A minibinder for an IrrE N-terminal-like domain

The target, an IrrE N-terminal-like domain-containing protein from Bacteroidales: MASKKKPAIHLFANEQFPRRLWIVKDAPYSWVKERFKGINGNEITEYTKDEAKAVTYPEIQYLQSKEYGILIVILDNQMSVADCAHEAGHFVLSLYQAIGEDVSVNHQETFCYLLGYATDCLNQVIKNRYRPMFDGSQEL

The starting 70-residue minibinder: SEVTIRIDFKRLSGRRVPAVLVVPRDATPYQVLHEAFGFSYRNGLSVAELDELFLEAKRWLRERGIKLRR

Modelled complex:
């Protein structure tokens, strides 16, 4: 008896981060491209769903706010924890790239915690259960 | 209620900069990391320095009996 919810943009990562994290599920490409554009103003690449359970856009702008960040689009609501960790890896690497840093095997604590953070954010969206204190997901 | 973490942070250059991180008293480690990341980005800290600041912030809290929620 569940009704299908319309697509929404879930905002994560507070204003202290240099890049926002947006997570979207249940959204067709046309819905997403109307709201986001590539950092150079180009239309975002249409995603393919054959082998992908999600797609990550590492350099994107939210048109309404003009903020820059990383967008993850969930294409399969049956994503495993492994699938979430995969996309979370893209997020952390995108964030490091945005600030001009490389991952260091000798300084791992920040990377590992950010990976866990993004994995948990993805899980919150998949489960449709949000933690009030965990960086405050917002529907836009 | 909030906790103000105050660290006289020593950069790799040897220069000291004051780091002020404000988190809820029941903060998760992720909230501490978010604040440390923000300070690091605004002050041009390297990833190595960010990592050390994050560890120092966690130690600062532990030394004062403040347990992070996880």
């Amino acid at each position: 008896m569940a009704s299908k919810k319309k697509p929404a943009i879930h905002l994560f990562a507070n204003e202290q981060f240099p890049r926002r994290l947006w997570i979207v599920k249940d959204a067709p490409y046309s819905w997403v491209k109307e709201r986001f554009k590539g950092i150079n103003g180009n239309e975002i690449t249409e995603y393919t769903k054959d082998e992908a359970k999600a797609v990550t856009y590492p350099e994107i702008q939210y048109l309404q706010s003009k903020e820059y960040g990383i967008l993850i689009v969930i294409l399969d609501n049956q994503m495993s924890v492994a699938d979430c960790a995969h996309e979370a890896g893209h997020f952390v690497l995108s964030l490091y790239q945005a600030i001009g840093e490389d991952v260091s095997v000798n300084h791992q604590e920040t990377f590992c915690y950010l990976l866990g953070y993004a994995t948990d954010c993805l899980n919150q969206v998949i489960k449709n259960r949000y933690r009030p204190m965990f960086d405050g997901s917002q529907e836009l | 209620s909030e906790v103000t973490i105050r660290i006289d942070f020593k950069r790799l250059s040897g220069r000291r900069v004051p780091a002020v991180l404000v988190v809820p008293r029941d903060a998760t480690p992720y909230q501490v990391l978010h604040e440390a990341f923000g300070f690091s980005y605004r002050n041009g800290l390297s990833v190595a320095e960010l990592d050390e600041l994050f560890l120092e912030a966690k130690r600062w809290l532990r030394e004062r009996g403040i347990k992070l929620r996880r």

The target's site combines helical residues Y96, I99, Q108, E109, T110, Y113, L114 and Y117 with loop residues N14, Q16, F17, P18, E101, H107 and F134. The binder's first helix lies across the largely nonpolar part, while its second meets the more polar stretch from E101 to T110. All structures and binding outcomes here are predictions, with no measurements behind them. Every swap is in the binder, and the starting design serves as the first running best.

For the design carrying P24M, R42Y and R69I, predicted association is strongly disfavored relative to the start. No reliable pose emerges. Binder R42 had hydrogen-bonded to target Q16, whereas P24 had no persistent contact and R69 only grazed target M133. Losing that bond could matter, but so could disturbing the binder's fold.

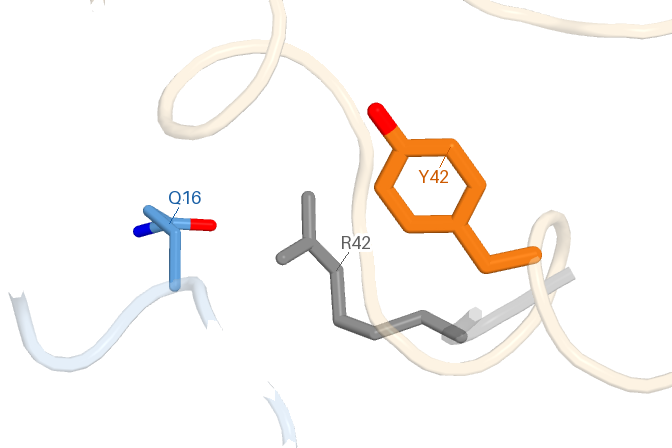
R42Y near target Q16, overlaid on the earlier pose, with the old side chain gray, the new one orange and the target blue. These views use one predicted model apiece and draw its polar contacts as dashes; the text goes by what most predictions agree on, which may be fewer bonds.

With L33F and H34F, the modelled complex seems more tightly bound. Binder F33 keeps the leucine's contacts with target T110, Y113 and L114. F34 retains the histidine's contacts with target N14, F17 and Y117 and adds F134. Nonpolar rings plausibly suit this aromatic surface, although a few contacts elsewhere slip and neither swap can claim the credit alone. Both are carried forward.

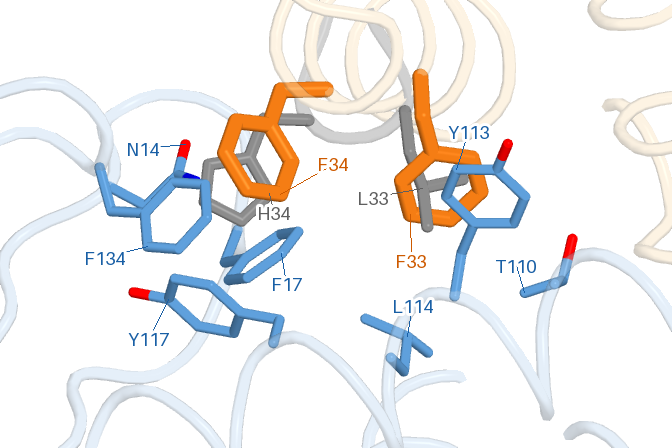
L33F and H34F among target N14, F17, T110, Y113, L114, Y117 and F134.

If G38F, S46F and A48S are built in, the target is predicted to find the binder a tighter partner. Glycine 38 hardly reached target Q16, but the new ring rests against both Q16 and F17, and binder F34 trades target N14 for L114. Position 46 still just brushes target E101, and 48 still meets H107. Filling the space at 38 is the likeliest explanation, and all three swaps join the running best.

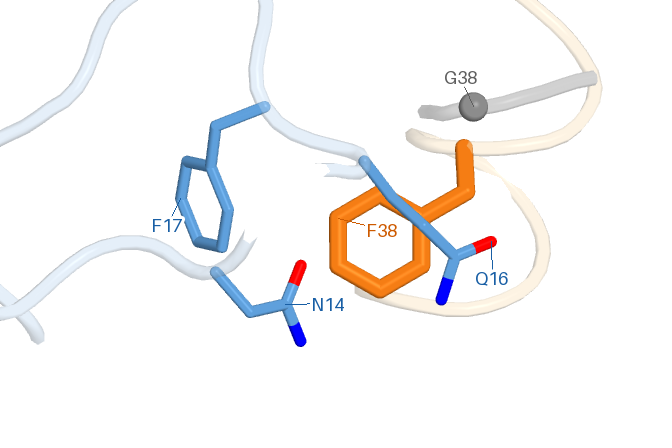
G38F beside target N14, Q16 and F17.

The design with Y30F, F33Y and F34V is computed to associate far less favorably than the running best. It has no dependable pose. Binder Y30 had leaned on target Y113, and F33 on T110, Y113 and L114. Valine probably cannot span target F17, L114, Y117 and F134 as F34 did, though the hydroxyl removed at 30 or added at 33 may contribute.

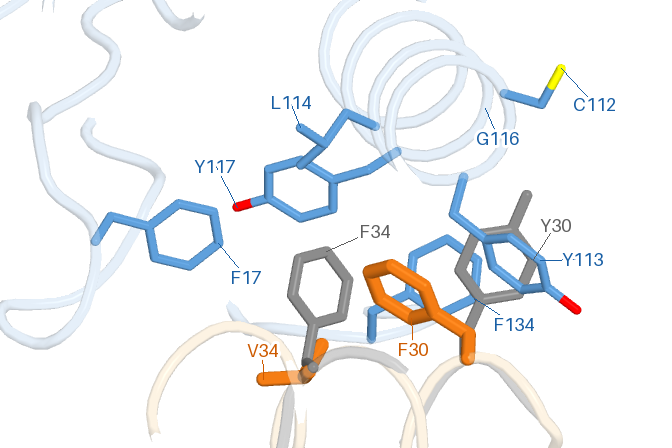
Y30F and F34V overlaid on the earlier pose, near target F17, Y113, L114, Y117 and F134.

With V20T and S40A, the complex seems about as tightly bound in the model. Neither position makes lasting contact with the target before or after, which fits the outcome. The running best stands.

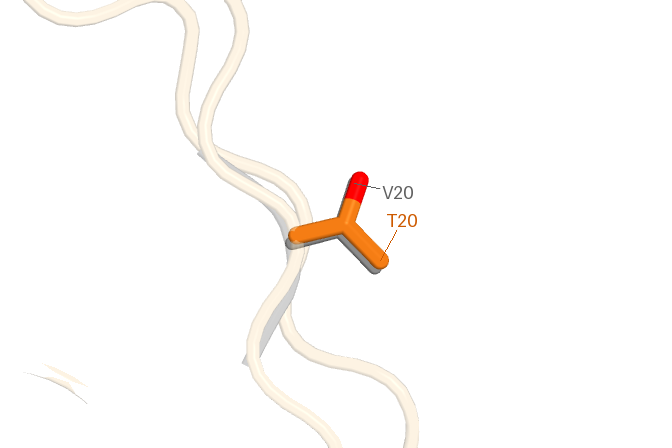
V20T, with no target residue close enough to draw.

Introducing F34R, F38V and K58D gives the target a much looser predicted partner. Binder R34 keeps target F17 and F134 and forms a salt bridge with D135, but gives up L114 and Y117. V38 still touches target Q16 and F17, while D58 loses the lysine's faint contact with E109. An exposed salt bridge seems poor compensation for two lost rings.

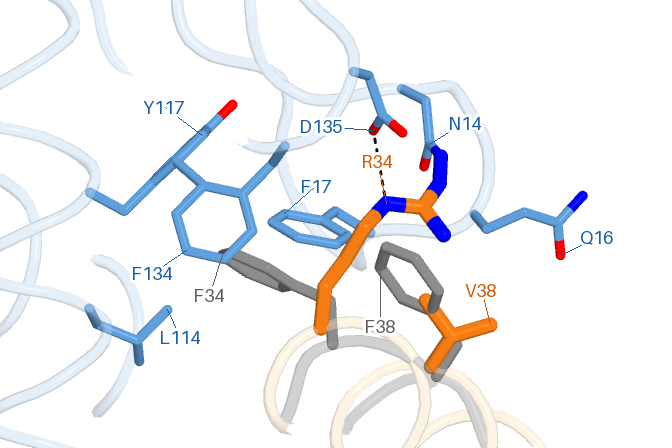
F34R and F38V among target Q16, F17, L114, Y117, F134 and D135.

For the binder carrying F33L and F38Y, association is heavily disfavored in the prediction. No convincing pose remains. Leucine removes the ring from target T110, Y113 and L114, and tyrosine adds a hydroxyl to the ring beside Q16 and F17. Leucine did occupy 33 in the starting design, so the old contacts do not readily explain such a large loss.

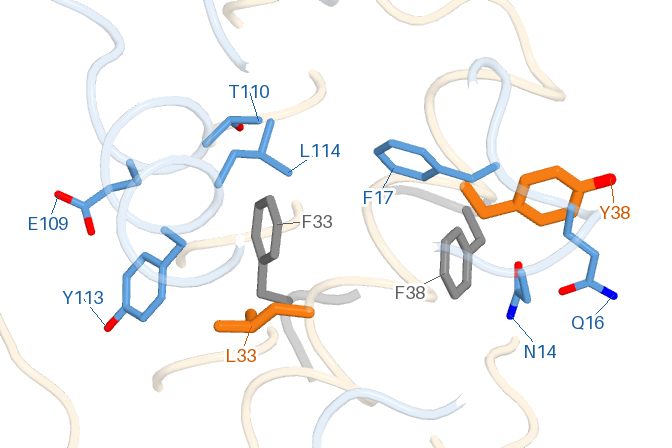
F33L and F38Y near target Q16, F17, T110, Y113 and L114.

With F34M and L45K, the computed complex seems far more loosely bound. Its pose is uncertain. Binder L45 had no regular target contact, so suspicion falls on replacing the flat F34 ring with a flexible chain amid target F17, L114, Y117 and F134. The lysine could also unsettle the binder's own loop.

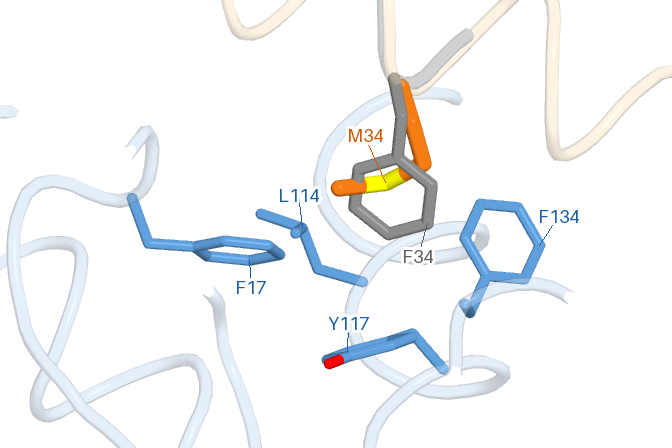
F34M beside target F17, L114, Y117 and F134.

If Y41V and S48E go in, the target is expected to find a much looser partner. Yet binder V41 still touches target P18, and E48 adds a hydrogen bond while staying against H107. These contacts do not explain the drop. Valine's poor fit in helices, or added negative charge near an acidic target surface, might.

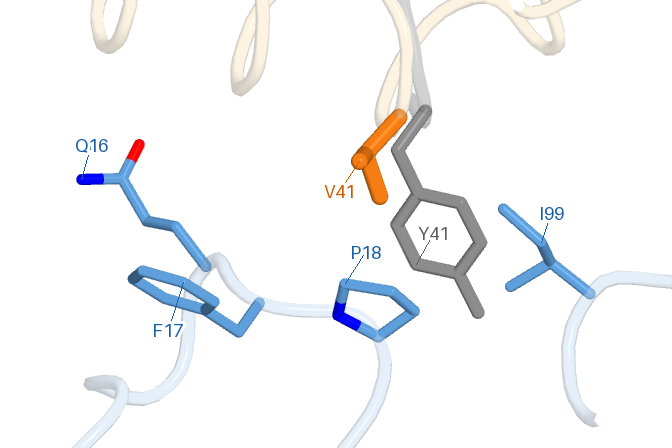
Y41V near target Q16, F17, P18 and I99.

With F33L, F37D and D51L, predicted association falls far behind the running best. There is no trustworthy pose. Besides shrinking 33, this design puts a charge where binder F37 lay against target F17, P18 and L114. It also removes D51, which hydrogen-bonded to the target's Q108, E109 and T110 backbone and the T110 side chain. Leucine's side chain cannot make those bonds.

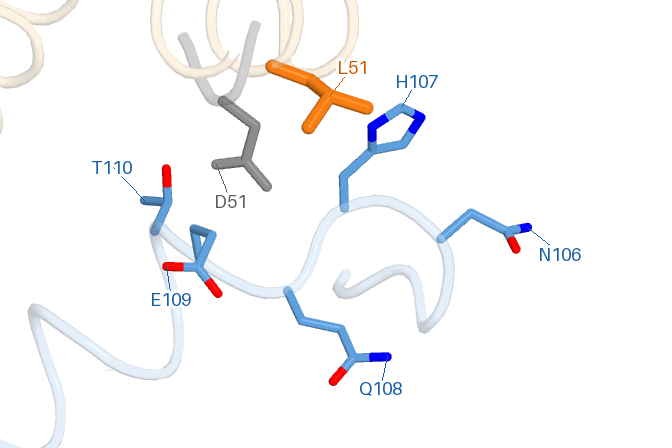
D51L overlaid on the earlier pose, beside target H107, Q108, E109 and T110.

With Y30Q and Y41R, the complex is modelled as more tightly bound. Binder Q30 still meets target Y113, and R41 still meets P18. Elsewhere, binder F54 regains target E109 and F33 lets go of L114. These small shifts leave the gain unexplained, though long polar side chains may suit the rim of the interface. Both swaps enter the running best.

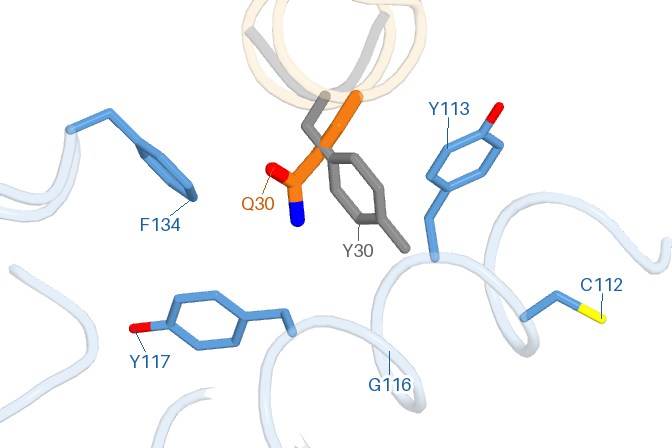
Y30Q near target Y113, G116, Y117 and F134.

Adding F33L and D51T makes this design a far looser partner in the prediction. Again no pose is secure. Threonine is polar, but lacks the carboxylate with which binder D51 engaged the target backbone from Q108 to T110. The simultaneous loss of the F33 ring against target T110 and Y113 prevents assigning the cause.

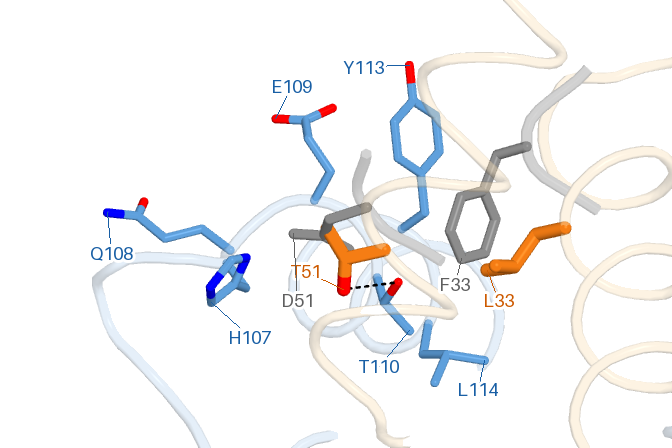
D51T and F33L near target H107, Q108, E109, T110, Y113 and L114.

For the design carrying F33Y and V47W, computed association is sharply disfavored. Binder Y33 gains hydrogen bonds to target T110 and a contact with E109. W47 reaches target I99 and H107 but loses Y96 and the backbone hydrogen bond to E101, while binder D51 loses its bond to the target's E109 backbone. The bulkier residues may be displacing better interactions than they create.

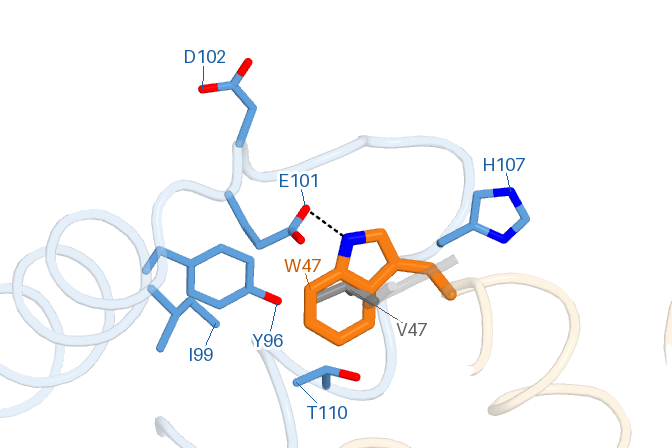
V47W among target Y96, I99, E101, H107 and T110.

With F33H and F54Y, the predicted complex seems more loosely bound. Both residues keep their packing partners and add hydrogen bonds, binder H33 to target T110 and Y54 to target Y113, while binder V47 loses T110. Polar groups must shed water to enter an interface, and these bonds may not repay that cost.

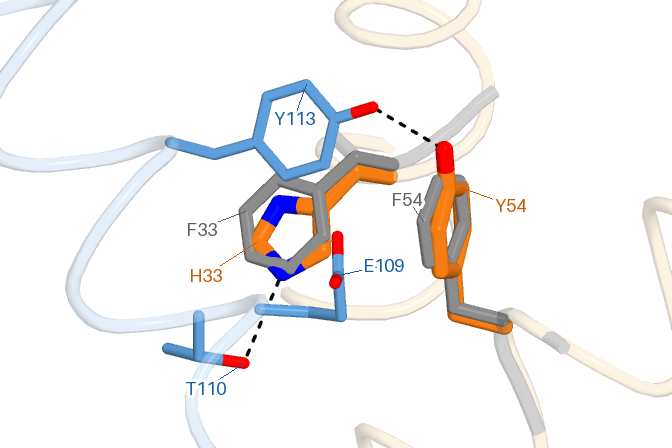
F33H and F54Y beside target E109, T110 and Y113.

If F37Y, F38Y and V47A are introduced, the target is predicted to find a much looser partner. The model settles on no credible pose. Hydroxyls are added to binder rings that lay against target Q16, F17, P18, L114 and F134, and alanine offers less surface than V47 did to target Y96, E101 and T110. Buried polarity and an empty space could both contribute.

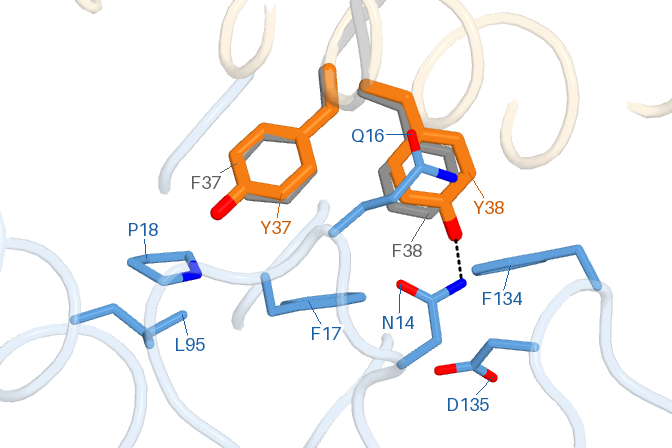
F37Y and F38Y near target Q16, F17, P18, L95 and F134.

For the binder carrying P29F and F46K, modelled association is on par with the running best. Binder F29 lies against target Y113, which proline only skimmed, and R41 picks up target I99. K46, like the phenylalanine, scarcely reaches target E101. The extra peripheral contact brings no evident benefit, and neither swap is kept.

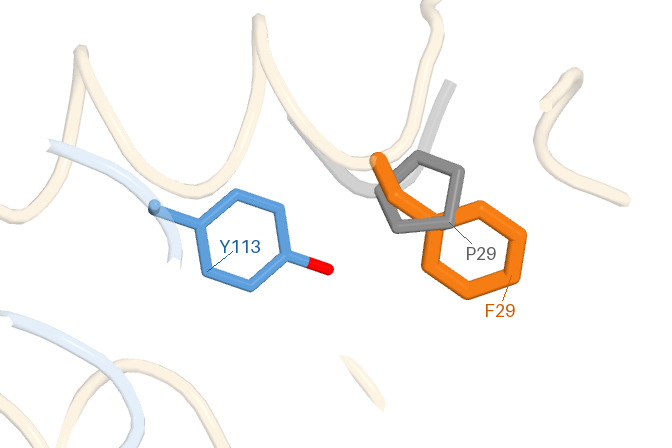
P29F beside target Y113.

The best design overall carries Y30Q, L33F, H34F, G38F, Y41R, S46F and A48S. It has a confidently modelled interface and is predicted to bind far better than the start.

Its sequence: SEVTIRIDFKRLSGRRVPAVLVVPRDATPQQVFFEAFFFSRRNGLFVSELDELFLEAKRWLRERGIKLRR

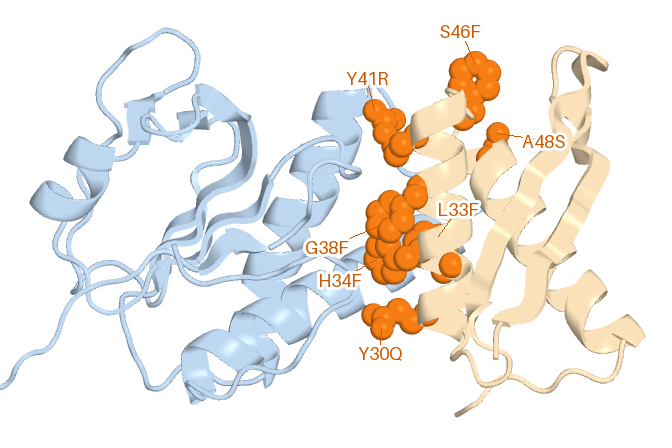
The final complex, with the target pale blue, the binder pale orange and the changed side chains as orange spheres.

The predictions favor a cluster of phenylalanines on the binder's first helix: F33 against target T110 and Y113, F34 among F17, L114, Y117 and F134, F37 against F17, P18 and L114, and F38 over Q16, F17 and F134. On the second helix, they favor keeping D51 to hydrogen-bond with the target's Q108 to T110 segment, a compact V47 by Y96 and E101, and F54 against E109 and Y113. Around the rim, polar binder residues fit: Q30 at target Y113, R41 at P18, R42 at Q16 and S48 at H107. Binder positions 20, 29, 40 and 46 appear tolerant of the swaps tried.

The predictions argue against shrinking the central phenylalanines or making them polar, replacing D51, or greatly changing the size of residue 47, even when a new hydrogen bond or salt bridge appears. Since the swaps always come in groups, these preferences are inferred from recurring patterns and contacts, and none is established for a single position.